Minibinder substitutions against a Streptomyces AMIN-like domain

The binder covers an exposed strand edge, the adjoining sheet face and nearby loops of an AMIN-like domain-containing (lipo)protein from Streptomyces. All structures and binding effects described here are computed predictions, and none has been measured.

Target sequence, possibly one domain of the protein: MTGSLTDVRTGRHACYDRMVFDIPGMTTDDPALYWVQYVPGFAHPPSQTGIPVDGGAVIEIEFTAPVDDSQYPVRLADPLPGLDFSGYQTFRDAKFGGYYYGGTHIGLGVRAKLPFRVLVLPDRLVVDVAHSW

Starting minibinder, 85 residues: QINLDLETFVKLVKKNEKKYKKAFKKAFKIFGEDDDDEDVDEAEEVNLSVKVEGGEFETFKFKNGKDFKKSLKALKKLYGDDDDN

Co-folded model of the target and the binder:
Amino acid sequence: MTGSLTDVRTGRHACYDRMVFDIPGMTTDDPALYWVQYVPGFAHPPSQTGIPVDGGAVIEIEFTAPVDDSQYPVRLADPLPGLDFSGYQTFRDAKFGGYYYGGTHIGLGVRAKLPFRVLVLPDRLVVDVAHSW
Amino acid sequence: QINLDLETFVKLVKKNEKKYKKAFKKAFKIFGEDDDDEDVDEAEEVNLSVKVEGGEFETFKFKNGKDFKKSLKALKKLYGDDDDN
């Protein structure tokens, strides 16, 4: 995959919370380069050591673009920089799981197992998680 | 993972109404009425993940954002009036 993650942005919408992964240089030629699903627990991939993610459920978000650390400095098991979920109906937490096996791993903590969608656009990946079911 | 166009989507739901109808009607209320979002119109792939009746979360792949919107609206028109009167 071309491109690197340079920012993660969030927004509140009428019926869902939105998370945007800015990946300048990403193309849509191979949309099978990401995986987004509810998981029973979020863990460090090589050791399987659990990474706590606040919320009633956790969505694991994986994609093959590495993080551009100079623009978006992340640390294993730490919250994603620059995010504050005060006032969000669904989002609770977001943790960095590392870059392993060609993939960036992020754990998104949400209030409950709620419907979600993923939008693939040039230069960005968008994850929307519903407020209610 | 199922690739869905409008015709395939409608056939899938009609053939399996008990499993899918409720889930996709709710998905329309959540995602289908937010038409002011340019990212949806520009999306070159949409995955929708919903819990189906009697099962677990399933992921449905739509060709693009416009097909996603058309597919959910088609379900609304087909089943939006559960009561006929």

At the start, binder strand 2 pairs with the backbone of target F116, V118 and V120. Binder helix 2 lies against target P115 and W133, and an acidic stretch faces target R18, R117 and R124. Each design modifies the parent sequence, meaning the best binder so far.

1. With F to L at position 31, D to E at 39 and L to A at 48, the predicted grip on the target loosens sharply. In helix 2, L31 keeps the backbone hydrogen bond to target R117 but loses the ring's contacts with target Y16, P115 and D128. Binder E39 preserves the salt bridges, so the smaller side chains at 31 and 48 are the likelier causes.

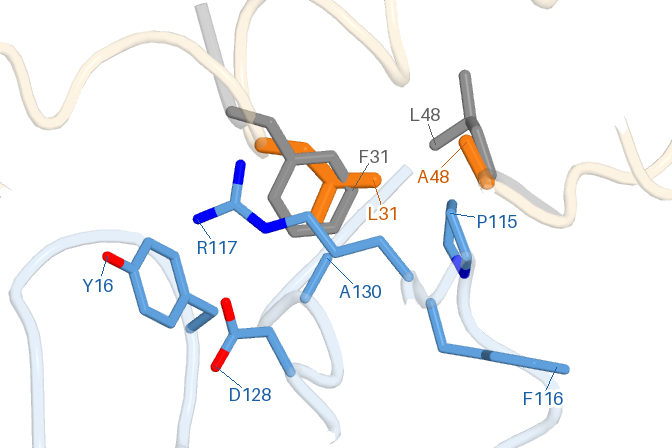
F to L at 31 and L to A at 48 near target Y16, P115 and R117, with old side chains gray, new ones orange and target residues blue. These views use one predicted model apiece and draw its polar contacts as dashes; the text goes by what most predictions agree on, which may be fewer bonds.

2. Carrying F to M at position 31, D to S at 37 and F to P at 68, the binder is predicted to bind far worse than the parent sequence. All the original residues contact target R117, but the variant cannot be placed reliably, so its contacts are unknown. Proline may also disrupt helix 4.

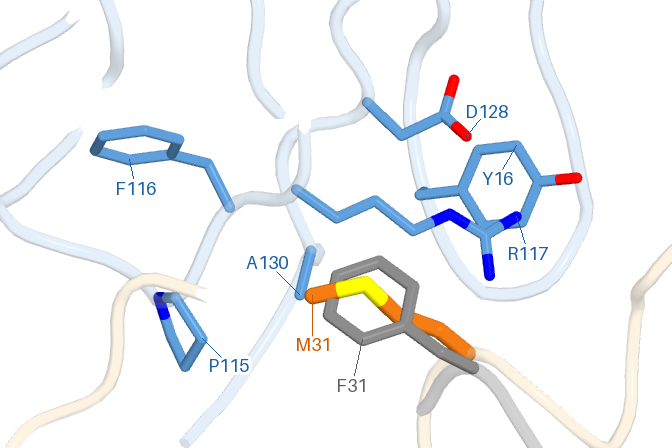
F to M at 31, with target Y16, P115 and R117.

3. The binder with A to F at position 23, A to M at 43 and N to L at 47 should bind about as avidly as the parent sequence. F23 rests against target W133, M43 reaches target L121, and L47 trades a hydrogen bond to target Y34 for contact with target V118. Binder D37 loses its polar contacts, possibly offsetting these gains.

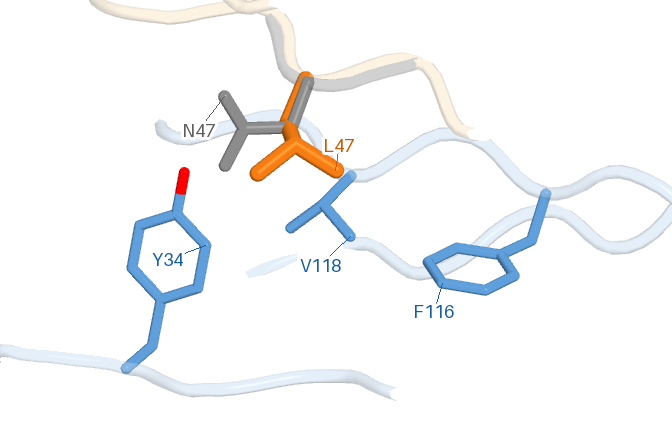
N to L at 47, with target Y34, F116 and V118.

4. E to D at position 44, V to A at 46 and F to M at 57: essentially no change in predicted binding. D44 lets go of target T28 and P122, A46 only grazes target L119, and M57 exchanges target L114 for W133. The backbone pairing with target V120 survives and may matter more than these side-chain contacts.

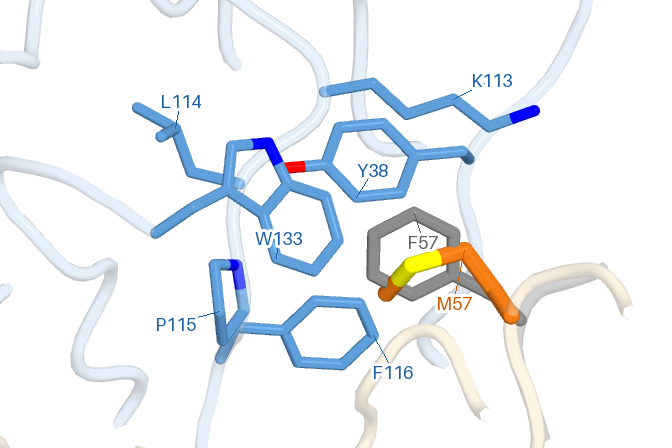
F to M at 57, with target Y38, K113 and W133.

5. In the variant with V to E at position 40, E to Y at 44 and F to L at 57, modelled binding is about as strong as in the parent sequence. E40 gains a salt bridge to target R117, Y44 spreads onto target V120 and L121, and L57 shifts from target L114 to P115. The added contacts bring no evident benefit.

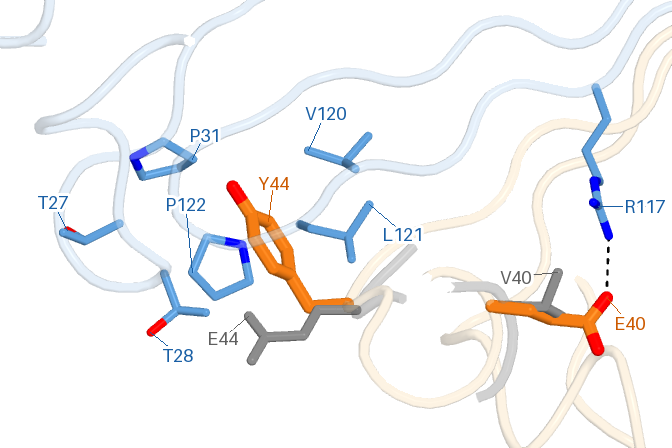
E to Y at 44 and V to E at 40, with target T28, R117 and P122.

6. With S to V at position 49, K to E at 51 and F to W at 57, the predicted grip tightens. The larger W57 adds target P115 to its contacts with target Y38, K113 and L114, while E51 settles against target W133. V49 keeps the pairing with target F116, and its branched side chain suits a strand. Any of these could contribute, and all enter the parent sequence.

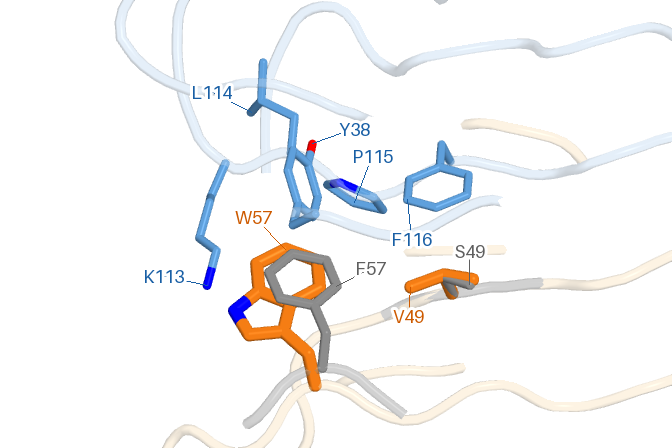
F to W at 57 and S to V at 49, with target Y38, P115 and F116.

7. Carrying L to A at position 6, E to K at 42 and V to I at 49, the binder is expected to bind like the parent sequence. Position 6 has no lasting target contact, and I49 meets target F116 as valine does. K42 forfeits the salt bridge to target R124, which therefore appears dispensable.

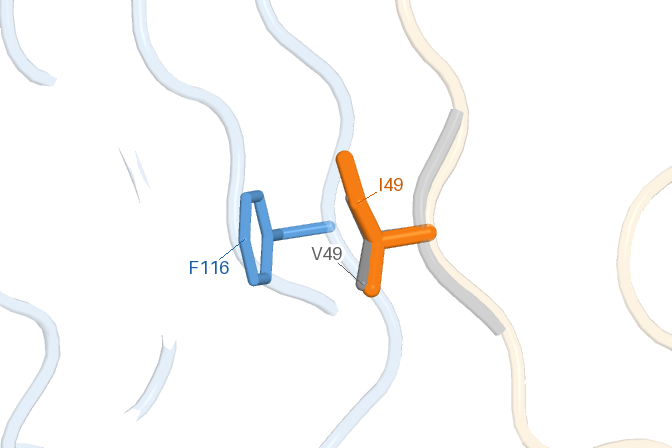
V to I at 49, with target F116.

8. The binder with I to L at position 30, L to F at 48 and K to M at 61 should bind less avidly than the parent sequence. L30 leaves target W133 for P115 and S132, and binder F31 loses its backbone hydrogen bond to target R117. F48 only skims the target and M61 makes no stable contact. A less favorable seating of helix 2 may be responsible.

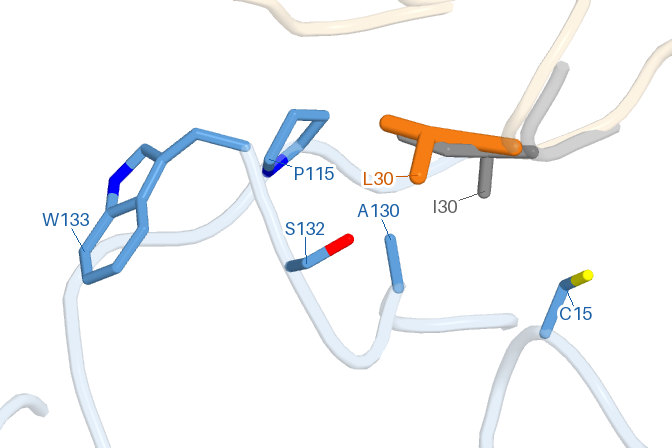
I to L at 30, with target P115, S132 and W133.

9. D to Y at position 39, N to V at 47 and V to I at 50: a better predicted binder. Y39 gives up salt bridges to lie across target R18, V20, L121, R124 and V126, suggesting that this patch of arginine stems and nonpolar side chains suits a ring. V47 drops the hydrogen bond to target Y34 but stays paired with target V118, and I50 adds target P115. The substitutions share the credit and join the parent sequence.

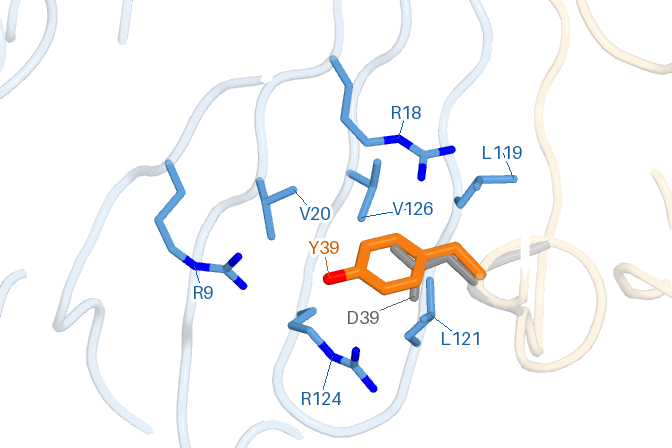
D to Y at 39, with target R18, V20, L121, R124 and V126.

10. In the variant with E to P at position 17, D to N at 36 and F to Y at 68, computed binding is about as strong as in the parent sequence. Positions 17 and 36 make no lasting target contact before or after. Y68 gains a hydrogen bond to target R117, with no apparent return.

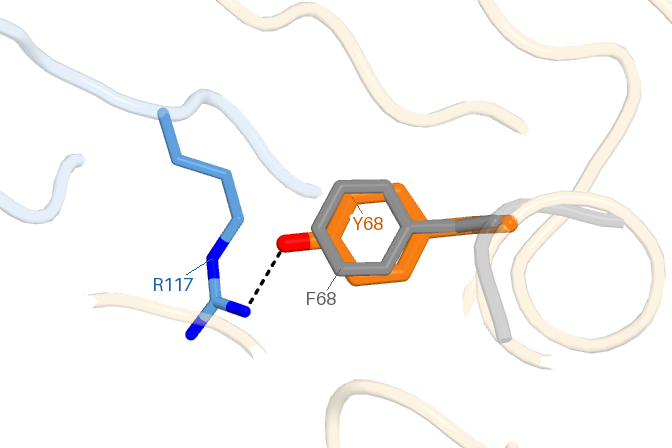
F to Y at 68, with target R117.

11. With A to Q at position 23, D to N at 37 and E to D at 44, the predicted grip neither tightens nor loosens. Q23 leans on target W133, and D44 stays paired with target V120. N37 abandons target Y16, R18 and R117, though binder D36 takes over the hydrogen bond to target Y16, suggesting an adaptable loop.

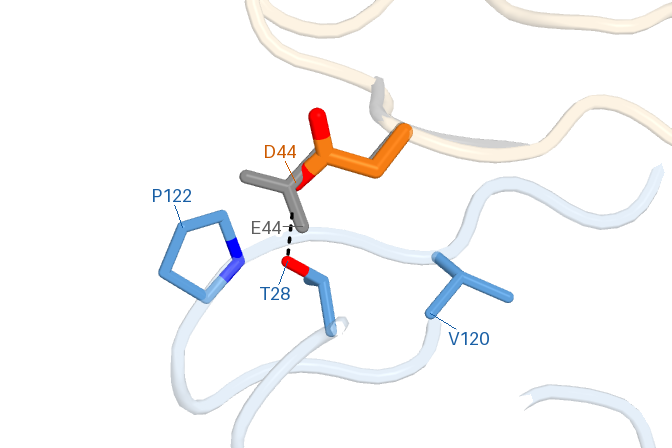
E to D at 44, with target T28, V120 and P122.

12. Carrying E to K at position 7, Y to F at 39 and L to M at 72, the binder is predicted to bind like the parent sequence. Positions 7 and 72 lie outside the interface. F39 retains the tyrosine's contacts except target R124, so the ring probably matters more than the hydroxyl.

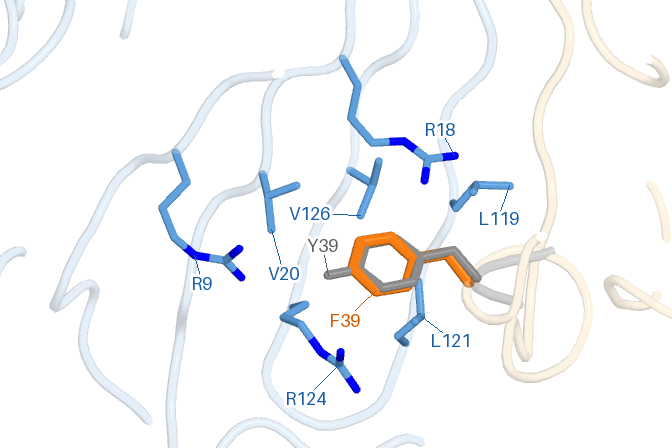
Y to F at 39, with target R18, V20, L121 and V126.

13. The binder with V to A at position 47, L to E at 48 and K to R at 61 should bind less avidly than the parent sequence. A47 keeps only its backbone link to target V118, and E48 puts a charge near nonpolar target P115 and F116. Binder A27 and I30 also lose target W133. These changes plausibly outweigh the new hydrogen bond from R61 to target Y34.

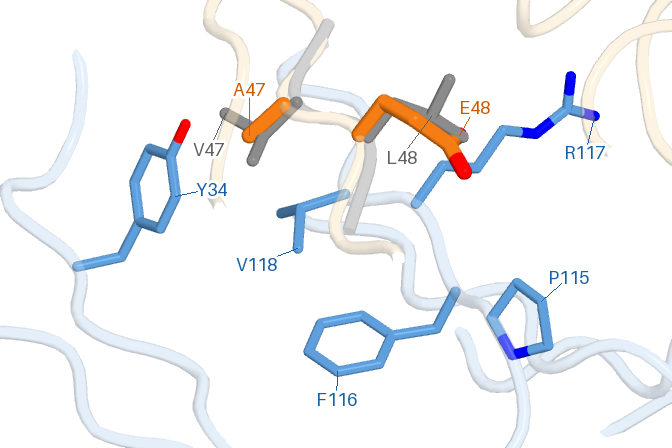
V to A at 47 and L to E at 48, with target F116, R117 and V118.

14. E to K at position 45, L to I at 48 and W to Y at 57: a worse predicted binder. K45 leaves target Y34 for the backbone of target T28, I48 meets target R117, and Y57 trades target P115 for a hydrogen bond to the backbone of target K113. Binder A27 and I30 again lose target W133, hinting that L48 helps position helix 2.

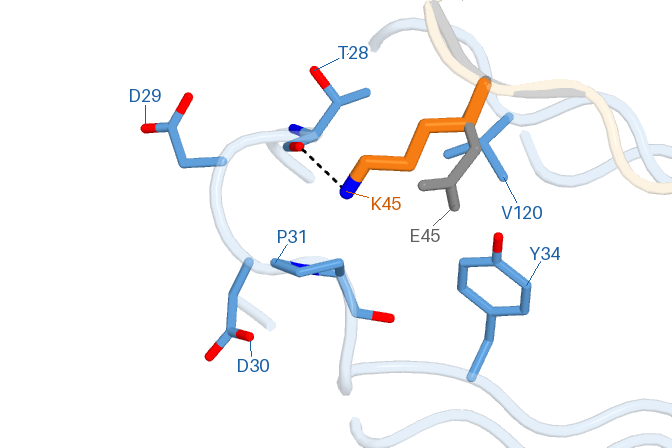
E to K at 45, with target T28, Y34 and V120.

15. In the variant with E to L at position 42, V to L at 46 and I to Q at 50, modelled binding is about as strong as in the parent sequence. These residues keep target L121, L119 and W133 respectively, while losing target R124, R117 and P115. The lost contacts seem secondary.

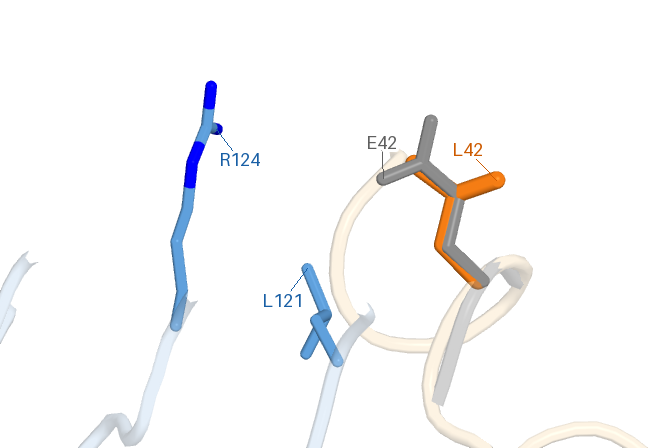
E to L at 42, with target L121 and R124.

16. With Y to H at position 39, L to W at 48 and K to L at 61, the predicted grip loosens greatly. The smaller, more polar H39 retains only target L121 from the tyrosine's patch. W48 meets target R117 and L61 brushes target Y34, while binder A43 and V46 lose contacts. Both the uncovered patch and crowding at 48 could contribute.

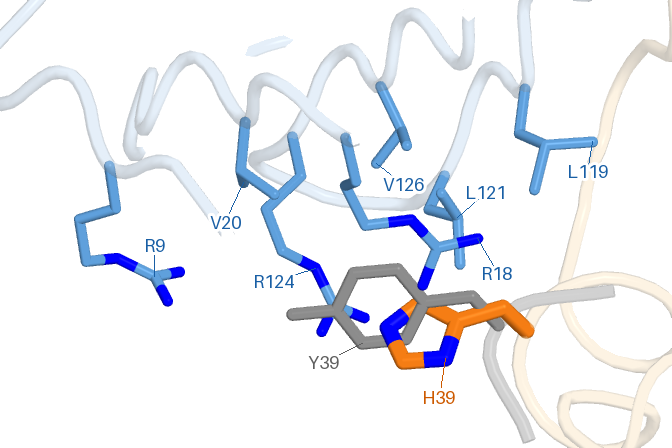
Y to H at 39, with target V20, L121 and V126.

17. Carrying F to D at position 31, Y to W at 39 and E to Q at 44, the binder is expected to bind far worse than the parent sequence. W39 covers the same residues as tyrosine, and Q44 stays paired with target V120. D31 loses all stable contact and is the likeliest cause, since a carboxylate is poorly suited to a largely nonpolar site beside target D128.

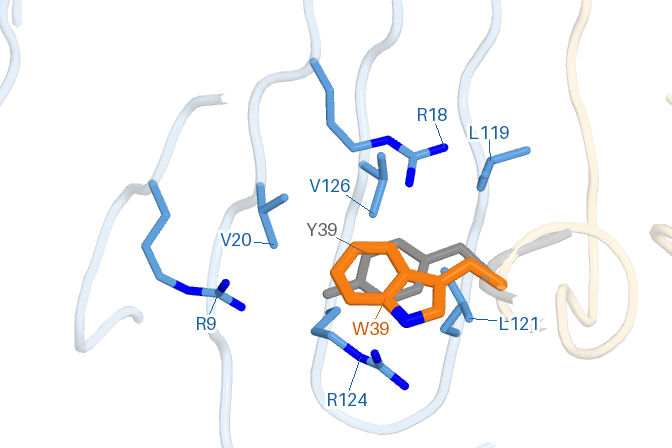
Y to W at 39, with target R18, V20, L121 and R124.

18. The binder with D to Y at position 37, E to V at 45 and V to T at 49 should bind about as avidly as the parent sequence. Y37 disengages, while binder D36 forms a possibly compensating salt bridge with target R18. V45 loses target Y34, but V45 and T49, both good strand formers, maintain the backbone pairing.

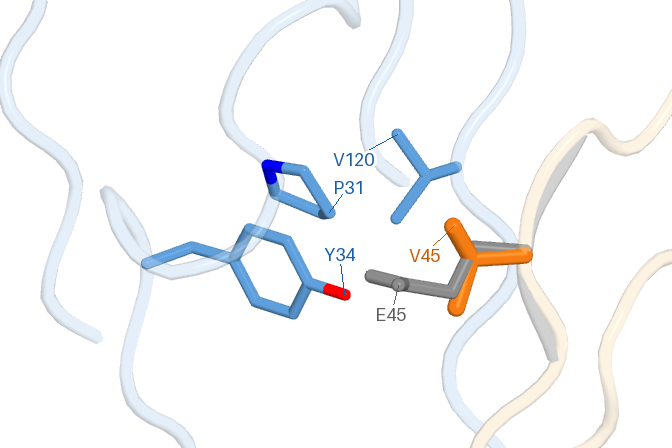
E to V at 45, with target P31, Y34 and V120.

The best overall is design 9, predicted to bind far better than the start. It carries Y39, V47 and I50, together with V49, E51 and W57 from design 6.

Final sequence: QINLDLETFVKLVKKNEKKYKKAFKKAFKIFGEDDDDEYVDEAEEVVLVIEVEGGEWETFKFKNGKDFKKSLKALKKLYGDDDDN

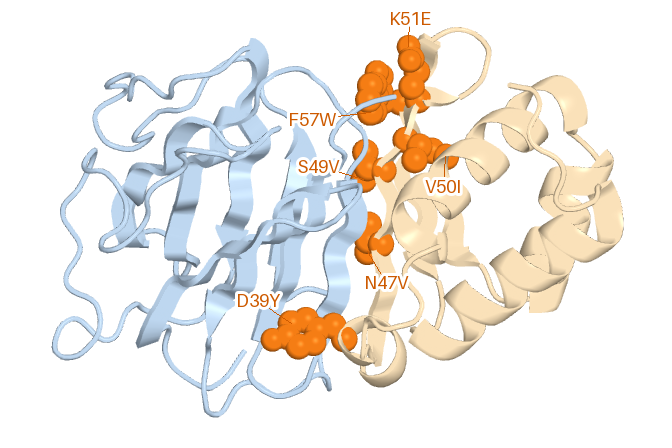
The final complex, with the target pale blue, the binder pale orange and side chains that differ from the start as orange spheres.

The predictions favor a binder strand that pairs with the target's edge through positions 44, 45, 47 and 49. Side chains there can vary, with valine a good fit at 47 and 49. Around this strand they favor nonpolar contacts: F31 against target Y16 and P115 to R117, I30 against target W133, tyrosine or phenylalanine at 39 over target V20, L121 and V126, and W57 along target K113 to P115. Salt bridges from binder positions 37 and 42 appear optional.

The predictions argue against replacing F31, placing histidine at 39 or changing L48. That leucine hardly meets the target, yet every design that replaces it is predicted to bind worse. This suggests a supporting role within the binder, although no design isolates it.